# Reworking a minibinder against a Mycobacterium haloacid dehalogenase

The target was a type II haloacid dehalogenase from Mycobacterium, a member of an enzyme family that removes halogens from small organic acids. The sequence used may be one domain of it.

Target sequence: MFDRRAVDAAAEDVFPGTGTTLIDTWRTRQFEYTWLRTLTGTYTNFWTITQDALEFAVQQSGLQLSPAGREQLMNSWLQLTPWPEAPAALHALKESGLHLAFLSDATTTMLDSWVTNAELEGVFDPHLSTDRVQAFKPDPAHTRWELMHSGFRAHKSPSAHTAAGTQPAPAHSATAHSG

The binder was a 94-residue minibinder with three strands followed by two helices.

Starting design: DNNLFEVEVFVNDDGEIAVIIYMEDDDGDYLAILIISDNVKKLLSALKDVAETFFGDAGADILKDFLDLFSDLMNVEATVEDGKLTVYFYDADQ

Predicted complex (target, then binder):
């Protein structure tokens, strides 16, 4: 939903001509760190993961990163915007009477910034960071934990549904900029 | 792969149904949508809106798959023909 173009633009501004290479390494390492630190029980939040992944990517690429460049690259993660049609669609879903919640591995500070910048305040009730349970996966356990403390019980196992959704046709709105 | 999603269904003693939809893109980002309703028709309308918003032309097939997960909680059957979803509701006794 939230587009990474702000990060891509910052990377090209700080490192003209090599921004794409840096981004590829940075995002790959970011993913690897979320996986490794979840599996090893050495959790750190997504902001810290992003910082560590940046330092790795800069060093591996043989680049020199100034303190101002580092701040610009890190701050670009606070400036993510949704794809153009998403705010109107989400407002329409909320006005139809849906209860919407947003769950992300991003920190609460990052989520608050994204929601405010997108004018989506009040659309999600709530927007939640997985940092509350100190795990990164978009794992049903995070939301399941909240529901179980609200008196909800699982009706079917999580895997019962994925057989039906394992091969959807290319999604339009949800994956328009990523797929 | 890069447009996978997962759905989970929960119920409580008050008759509310909670649905969590997880959608992951190629960038490792994900969107989780939580839908809670005590009304089957509102829940189905919400699922339809989510499917159309996020899956477009594939939305009818995806919604049918969602409805199959709920069939024992709701008196519904669904068919998809030519990309159009038809939902049949049966009376519930309570």
């Amino acid at each position: 939903m939230f587009d990474r173009r702000a990060v891509d633009a910052a990377a090209e501004d700080v490192f003209p001509g090599t921004g794409t290479t840096l981004i590829d390494t940075w995002r790959t390492r970011q993913f690897e760190y979320t996986w490794l630190r979840t599996l090893t029980g050495t959790y750190t939040n997504f902001w810290t993961i992003t910082q560590d992944a940046l330092e790795f990517a800069v060093q591996q690429s043989g680049l020199q990163l100034s303190p101002a460049g580092r701040e610009q690259l890190m701050n670009s993660w606070l400036q993510l915007t949704p794809w153009p049609e998403a705010p109107a669609a989400l407002h329409a879903l909320k006005e139809s009477g849906l209860h919407l919640a947003f769950l992300s591995d991003a920190t609460t500070t990052m989520l608050d910034s994204w929601v405010t910048n997108a004018e989506l305040e009040g659309v999600f009730d709530p927007h939640l960071s997985t940092d509350r349970v100190q795990a990164f996966k978009p794992d049903p356990a995070h939301t399941r934990w909240e529901l179980m403390h609200s008196g909800f019980r699982a009706h079917k196992s999580p895997s019962a549904h994925t057989a039906a959704g394992t091969q959807p046709a290319p999604a339009h709105s949800a994956t328009a900029h990523s797929g | 792969d890069n447009n996978l999603f997962e759905v989970e269904v929960f119920v409580n003693d008050d008759g509310e149904i909670a649905v969590i939809i997880y959608m992951e893109d190629d960038d490792g980002d994900y969107l989780a949508i939580l839908i809670i309703s005590d009304n089957v028709k509102k829940l189905l309308s919400a699922l339809k809106d989510v499917a159309e918003t996020f899956f477009g032309d594939a939305g009818a097939d995806i919604l049918k798959d969602f409805l199959d997960l709920f069939s024992d909680l709701m008196n519904v059957e669904a068919t998809v023909e030519d990309g159009k979803l038809t939902v049949y509701f049966y009376d519930a006794d309570q």

The modelling could not place this starting design reliably on the target, so its contacts were unknown. Everything below, structures and outcomes alike, was computed; nothing was measured. Each candidate carried one or two mutations and was compared with the incumbent, the best design so far. A candidate predicted to bind better took over as the incumbent; otherwise its mutations were dropped.

## 1. Asn12→Pro

Asn12 sat on the binder's first strand. With no dependable pose, what it touched could not be said. The mutation swapped a polar side chain for a rigid ring.

The candidate was predicted to bind about as well as the incumbent, which stayed. The new pose was no more reliable, so no contact explains the tie.

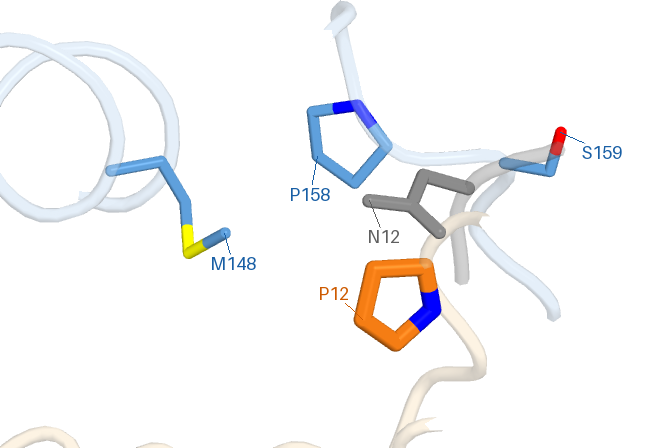
Close-up of Asn12→Pro, with the old side chain gray, the new one orange, and target residues Met148, Pro158 and Ser159 blue. The close-ups each come from a single predicted structure, whose polar contacts are dashed; the discussion ignores those that don't recur across predictions.

## 2. Asp72→Glu

Asp72 lay on the second helix, its surroundings equally uncertain. Glutamate kept the negative charge on a slightly longer side chain.

Computed binding was essentially unchanged, and the incumbent stayed. There was still no trustworthy pose, but so conservative a swap may simply have altered little.

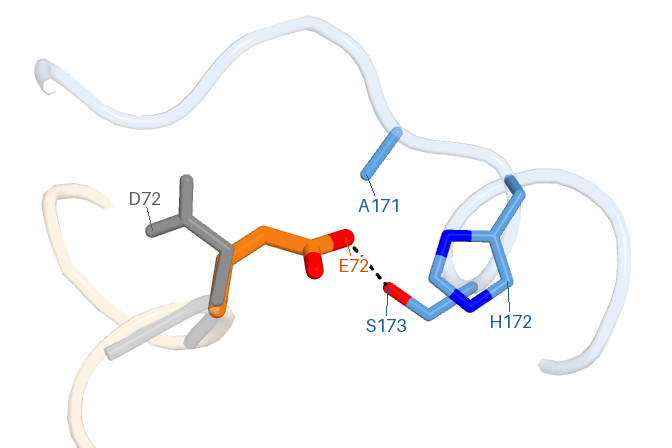
Close-up of Asp72→Glu, with target residues Ala171, His172 and Ser173.

## 3. Ile33→Gln with Phe55→Leu

Ile33 was on the third strand and Phe55 on the first helix; neither had a known partner. One mutation put a polar amide in place of a greasy side chain, and the other removed an aromatic ring.

Together they were predicted to impair binding, so neither was kept. Lost hydrophobic character at 33 or lost bulk at 55 could be responsible, but the pair was not separated and the pose stayed unclear.

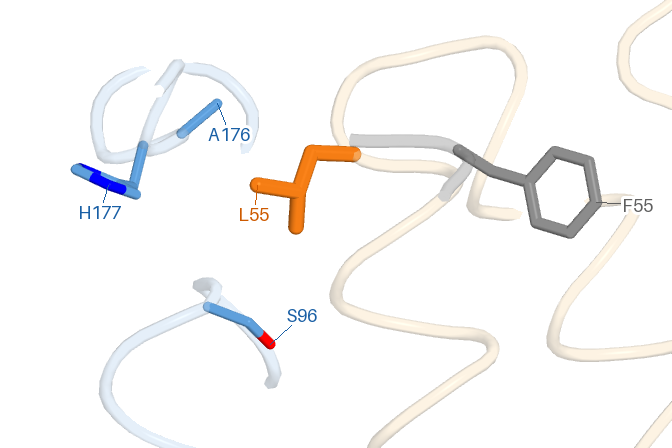
Close-up of Phe55→Leu, with target residues Ser96, Ala176 and His177.

## 4. Ala32→Lys

Ala32, also on the third strand, had one of the smallest side chains available. Its contacts were unknown. Lysine brought length and a positive charge.

This candidate was expected to be a weaker binder, and alanine was retained. A long, charged chain may not have suited a place that had held a methyl group, though no reliable pose was there to confirm it.

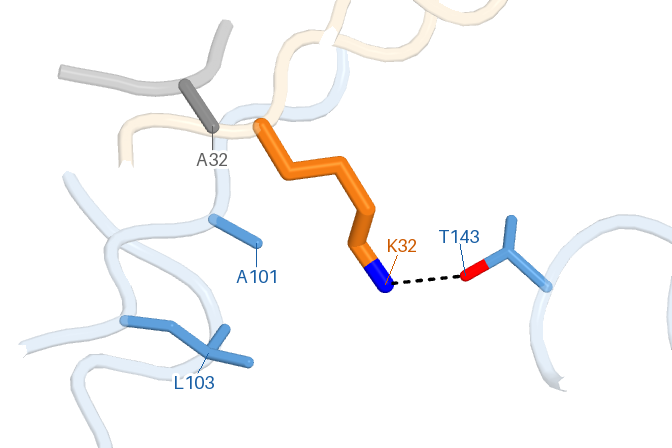
Close-up of Ala32→Lys, with target residues Ala101, Leu103 and Thr143.

## 5. Glu16→Pro with Ile35→Tyr

Glu16 belonged to the second strand and Ile35 to the third, both without assigned contacts. The first mutation traded a charge for a rigid ring; the second traded a mid-sized aliphatic side chain for a large aromatic one.

Computed binding went down, and both were discarded. Proline can disturb a strand, and tyrosine may have been too big for its site, but the result cannot be divided between them.

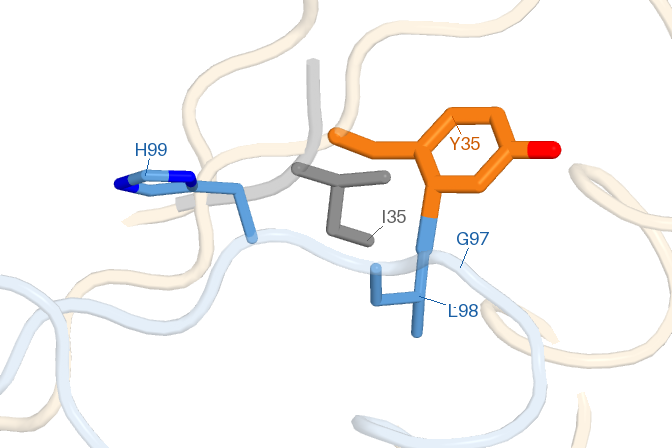
Close-up of Ile35→Tyr, with target residues Gly97, Leu98 and His99.

## 6. Phe5→Ile with Asp49→Asn

Phe5 was on the first strand and Asp49 on the first helix, again with no known neighbors. Isoleucine stayed hydrophobic but lost the ring; asparagine kept the size of aspartate but lost its charge.

No real change in binding was predicted, and the incumbent held its place. Without a dependable pose, the contacts cannot say whether both swaps were harmless or offset each other.

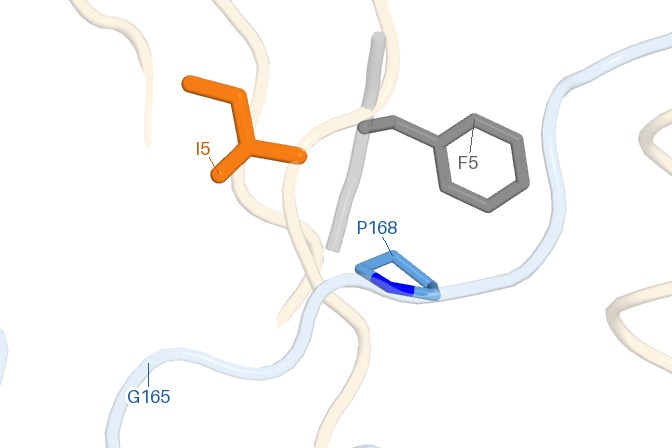
Close-up of Phe5→Ile, with target residues Gly165 and Pro168.

## 7. Leu31→Tyr

Leu31 sat on the third strand, its partners unknown. Tyrosine replaced a branched aliphatic side chain with a larger aromatic one.

The candidate was predicted to bind better and became the incumbent. A usable pose now appeared, with Tyr31 resting against the target's Met1, Phe102 and Ser104. The broad ring probably suited the hydrophobic surface of Met1 and Phe102.

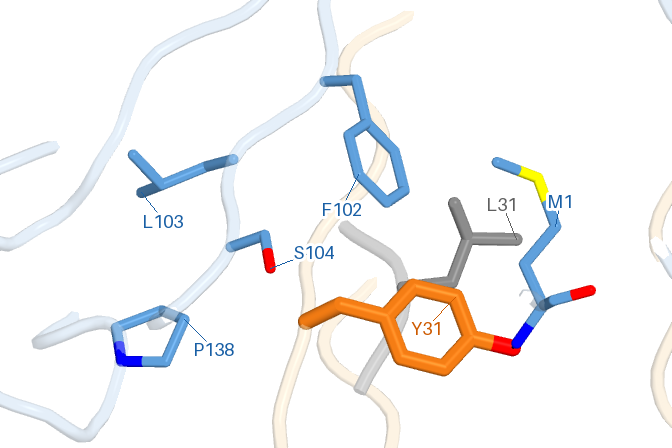
Close-up of Leu31→Tyr, with target residues Met1, Phe102, Leu103, Ser104 and Pro138.

## 8. Glu6→Tyr with Tyr31→Met

In the new incumbent, Glu6 on the first strand lay against the target's Pro140, while Tyr31 covered Met1, Phe102 and Ser104. The candidate made position 6 aromatic and took the ring away from position 31.

It was predicted to bind far worse, and both mutations were rejected. The reliable pose vanished, leaving no new contacts to read. Loss of the ring at 31 is a plausible cause, but the change at 6 came with it and may share the blame.

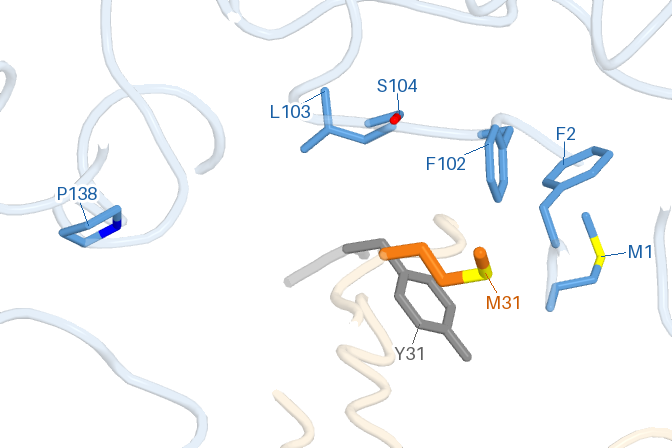
Close-up of Tyr31→Met, with target residues Met1, Phe2, Phe102, Leu103, Ser104 and Pro138.

## 9. Ile36→Thr

Ile36, near the end of the third strand, paired backbone to backbone with the target's His99. Its side chain lay against His99 and Phe152. Threonine is also branched, but carries a hydroxyl.

The mutation was predicted to diminish binding severely, so isoleucine remained. Once more the pose could not be trusted. The likeliest reason is polarity: a hydroxyl was a poor exchange for greasy surface beside Phe152.

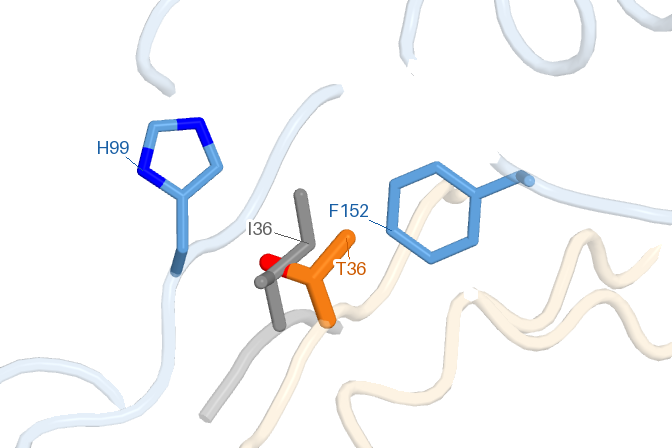
Close-up of Ile36→Thr, with target residues His99 and Phe152.

## 10. Asp27→Tyr with Ile36→Val

Asp27, in the loop before the third strand, formed a salt bridge with the target's Arg4. Ile36 still held His99 and Phe152. Here the loop charge became an aromatic ring, and isoleucine became the slightly smaller valine.

The pair was predicted to boost binding, and both were carried forward. Tyr27 lay against the target's Arg4 and Arg27, while the binder's Asp25 took up a salt bridge with Arg4. Val36 kept its pairing and contact with His99 but lost Phe152. Tyr30 gained a backbone hydrogen bond to Asp105, and contact with it. The ring's reach across two arginines may have helped, though neither mutation was tested alone.

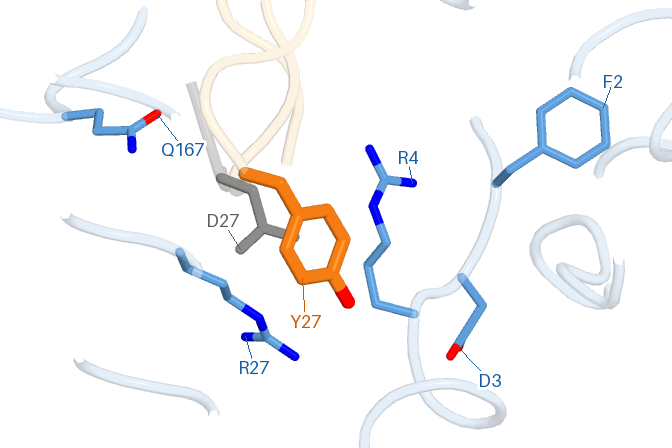
Close-up of Asp27→Tyr, with target residues Phe2, Asp3, Arg4, Arg27 and Gln167.

## 11. Glu8→Val

Glu8, on the first strand, formed a salt bridge with the target's Arg144. Valine offered no charge to match it.

Computed binding fell, and glutamate was kept. Val8 made only slight contact with Pro140. Elsewhere, Phe5 came away from Lys137, and Tyr30 from Asp105 and Phe136, while Leu69's backbone gained a hydrogen bond to Lys156. Leaving Arg144 without its opposite charge is the simplest explanation.

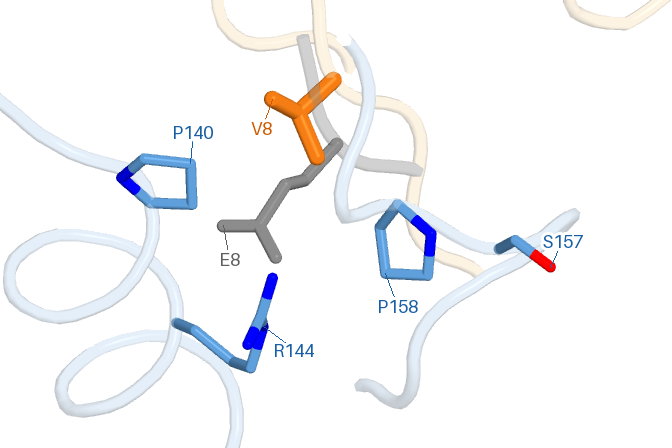
Close-up of Glu8→Val, with target residues Pro140, Arg144, Ser157 and Pro158.

## 12. Val9→Leu

Val9, next along the first strand, paired through its backbone with the target's His155 and touched it with its side chain. Leucine was a little longer and equally greasy.

This candidate was expected to be a stronger binder, and it became the incumbent. Leu9 kept both interactions with His155. Val36 regained Phe152, while Tyr30 lost its side-chain contacts with Asp105 and Phe136. These mixed shifts do not clearly account for the gain.

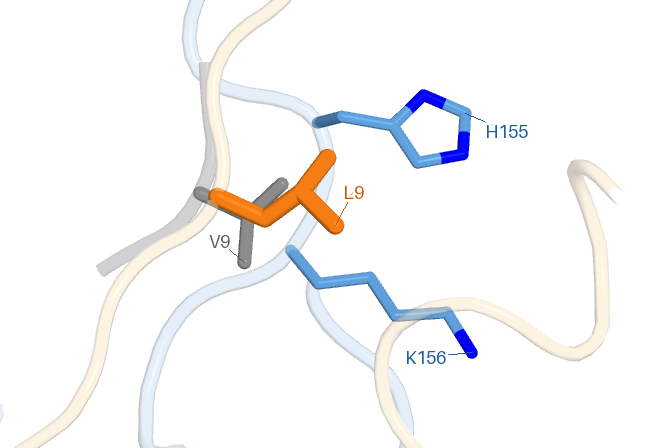
Close-up of Val9→Leu, with target residues His155 and Lys156.

## 13. Leu34→Gln

Leu34, in the middle of the third strand, paired backbone to backbone with the target's Ala101 and lay against it. Glutamine was similar in length but polar.

Predicted binding was level with the incumbent, which stayed. Gln34 preserved the pairing and the contact, which may be why the swap was tolerated. Asp72 reached His155, while Asn2 lost Trp83, Glu6 lost Pro140 and Val36 lost its side-chain contact with His99.

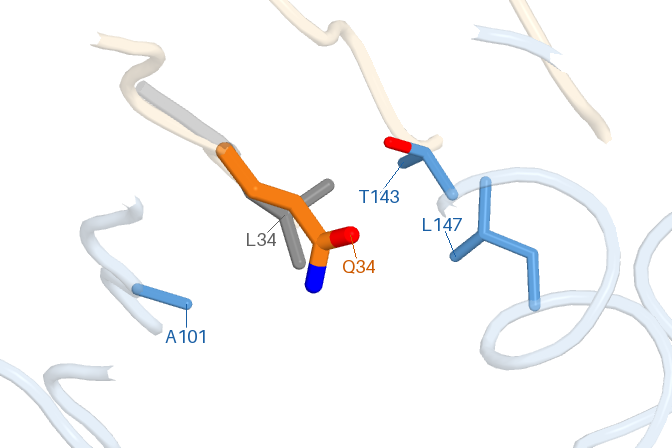
Close-up of Leu34→Gln, with target residues Ala101, Thr143 and Leu147.

## 14. Val11→Thr with Ile33→Leu

Val11, on the first strand, paired through its backbone with the target's Arg153. Ile33, on the third, lay against Phe102. The candidate gave position 11 a hydroxyl and moved the branching of the side chain at 33.

It was predicted to improve binding, and both mutations were kept. The pose shifted. Thr11 held its pairing with Arg153 and added a hydrogen bond and contact with His155, whereas Leu33 only grazed Ala101, Phe102 and Phe124. Phe10 met Met148, while contacts from Asn2, Glu6 and Glu8 to Trp83, Pro140 and Arg144 were lost. The new polar bond at 11 is a reasonable explanation, but the two changes were never separated.

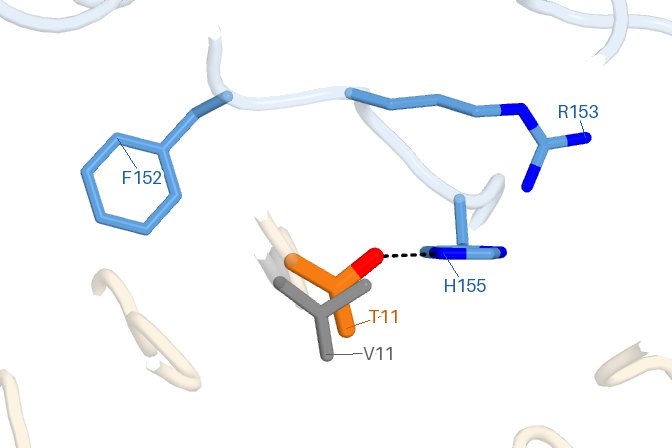
Close-up of Val11→Thr, with target residues Phe152, Arg153 and His155.

## 15. Tyr27→Asp with Ile35→Val

Tyr27 lay across the target's Arg4 and Arg27, and Ile35, on the third strand, against Leu98 and Leu100. The candidate restored the loop's negative charge and trimmed the strand residue slightly.

Binding was predicted to be far worse, and the incumbent stood. Asp27 recovered the salt bridge with Arg4 but lost Arg27; Val35 still touched both leucines. The pose also shifted, costing Tyr22 its contact with Thr143 and Leu34 its contact with Leu147. One salt bridge may not have made up for the ring's wider contact, though the mutation at 35 could have contributed.

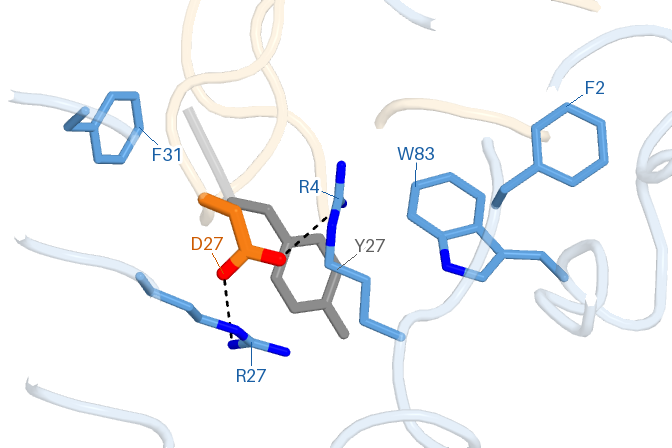
Close-up of Tyr27→Asp, with target residues Phe2, Arg4, Arg27, Phe31 and Trp83.

## The final design

The best design overall was the incumbent from candidate 14, carrying Val9→Leu, Val11→Thr, Asp27→Tyr, Leu31→Tyr, Ile33→Leu and Ile36→Val. It was predicted to bind far better than the starting design, in a pose the modelling placed with confidence.

Final design: DNNLFEVELFTNDDGEIAVIIYMEDDYGDYYALLIVSDNVKKLLSALKDVAETFFGDAGADILKDFLDLFSDLMNVEATVEDGKLTVYFYDADQ

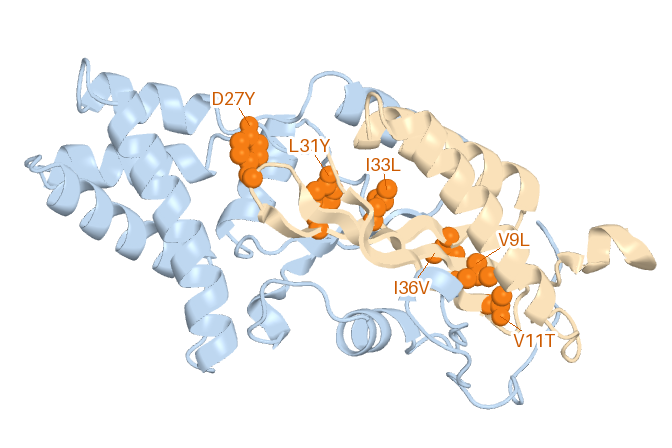
The whole final complex, with the target pale blue, the binder pale orange, and the side chains that differ from the start shown as orange spheres.

## What this target wants from a binder

The predictions favored a binder whose third strand lines up with the target's strand from His99 to Asp105. Binder residues 30, 32, 34 and 36 carried that backbone pairing. Between them, position 31 favored tyrosine against Met1 and Phe102: the gain over leucine came from that change alone, while the evidence against methionine came from a pair. Position 36 favored a greasy side chain, since threonine alone was very costly; valine was accepted as part of a pair. Position 32 favored staying small rather than becoming lysine. Position 34 tolerated either leucine or glutamine. Keeping 33 hydrophobic looked sensible, but both of its tests were paired.

On the first strand, a negative charge at 8 was favored opposite Arg144, and leucine at 9 over valine beside His155. Threonine at 11 could bond to His155, although its benefit was not isolated. Phe10 filled a site among Arg144, Met148, Phe152, Arg153 and Ala154 in the final model, but was never varied.

In the loop, tyrosine at 27 beside Arg4 and Arg27 did better than aspartate in both comparisons, each with a second mutation present. The things to avoid, on these predictions, are a polar side chain at 36, a lost charge at 8 and a long charged chain at 32.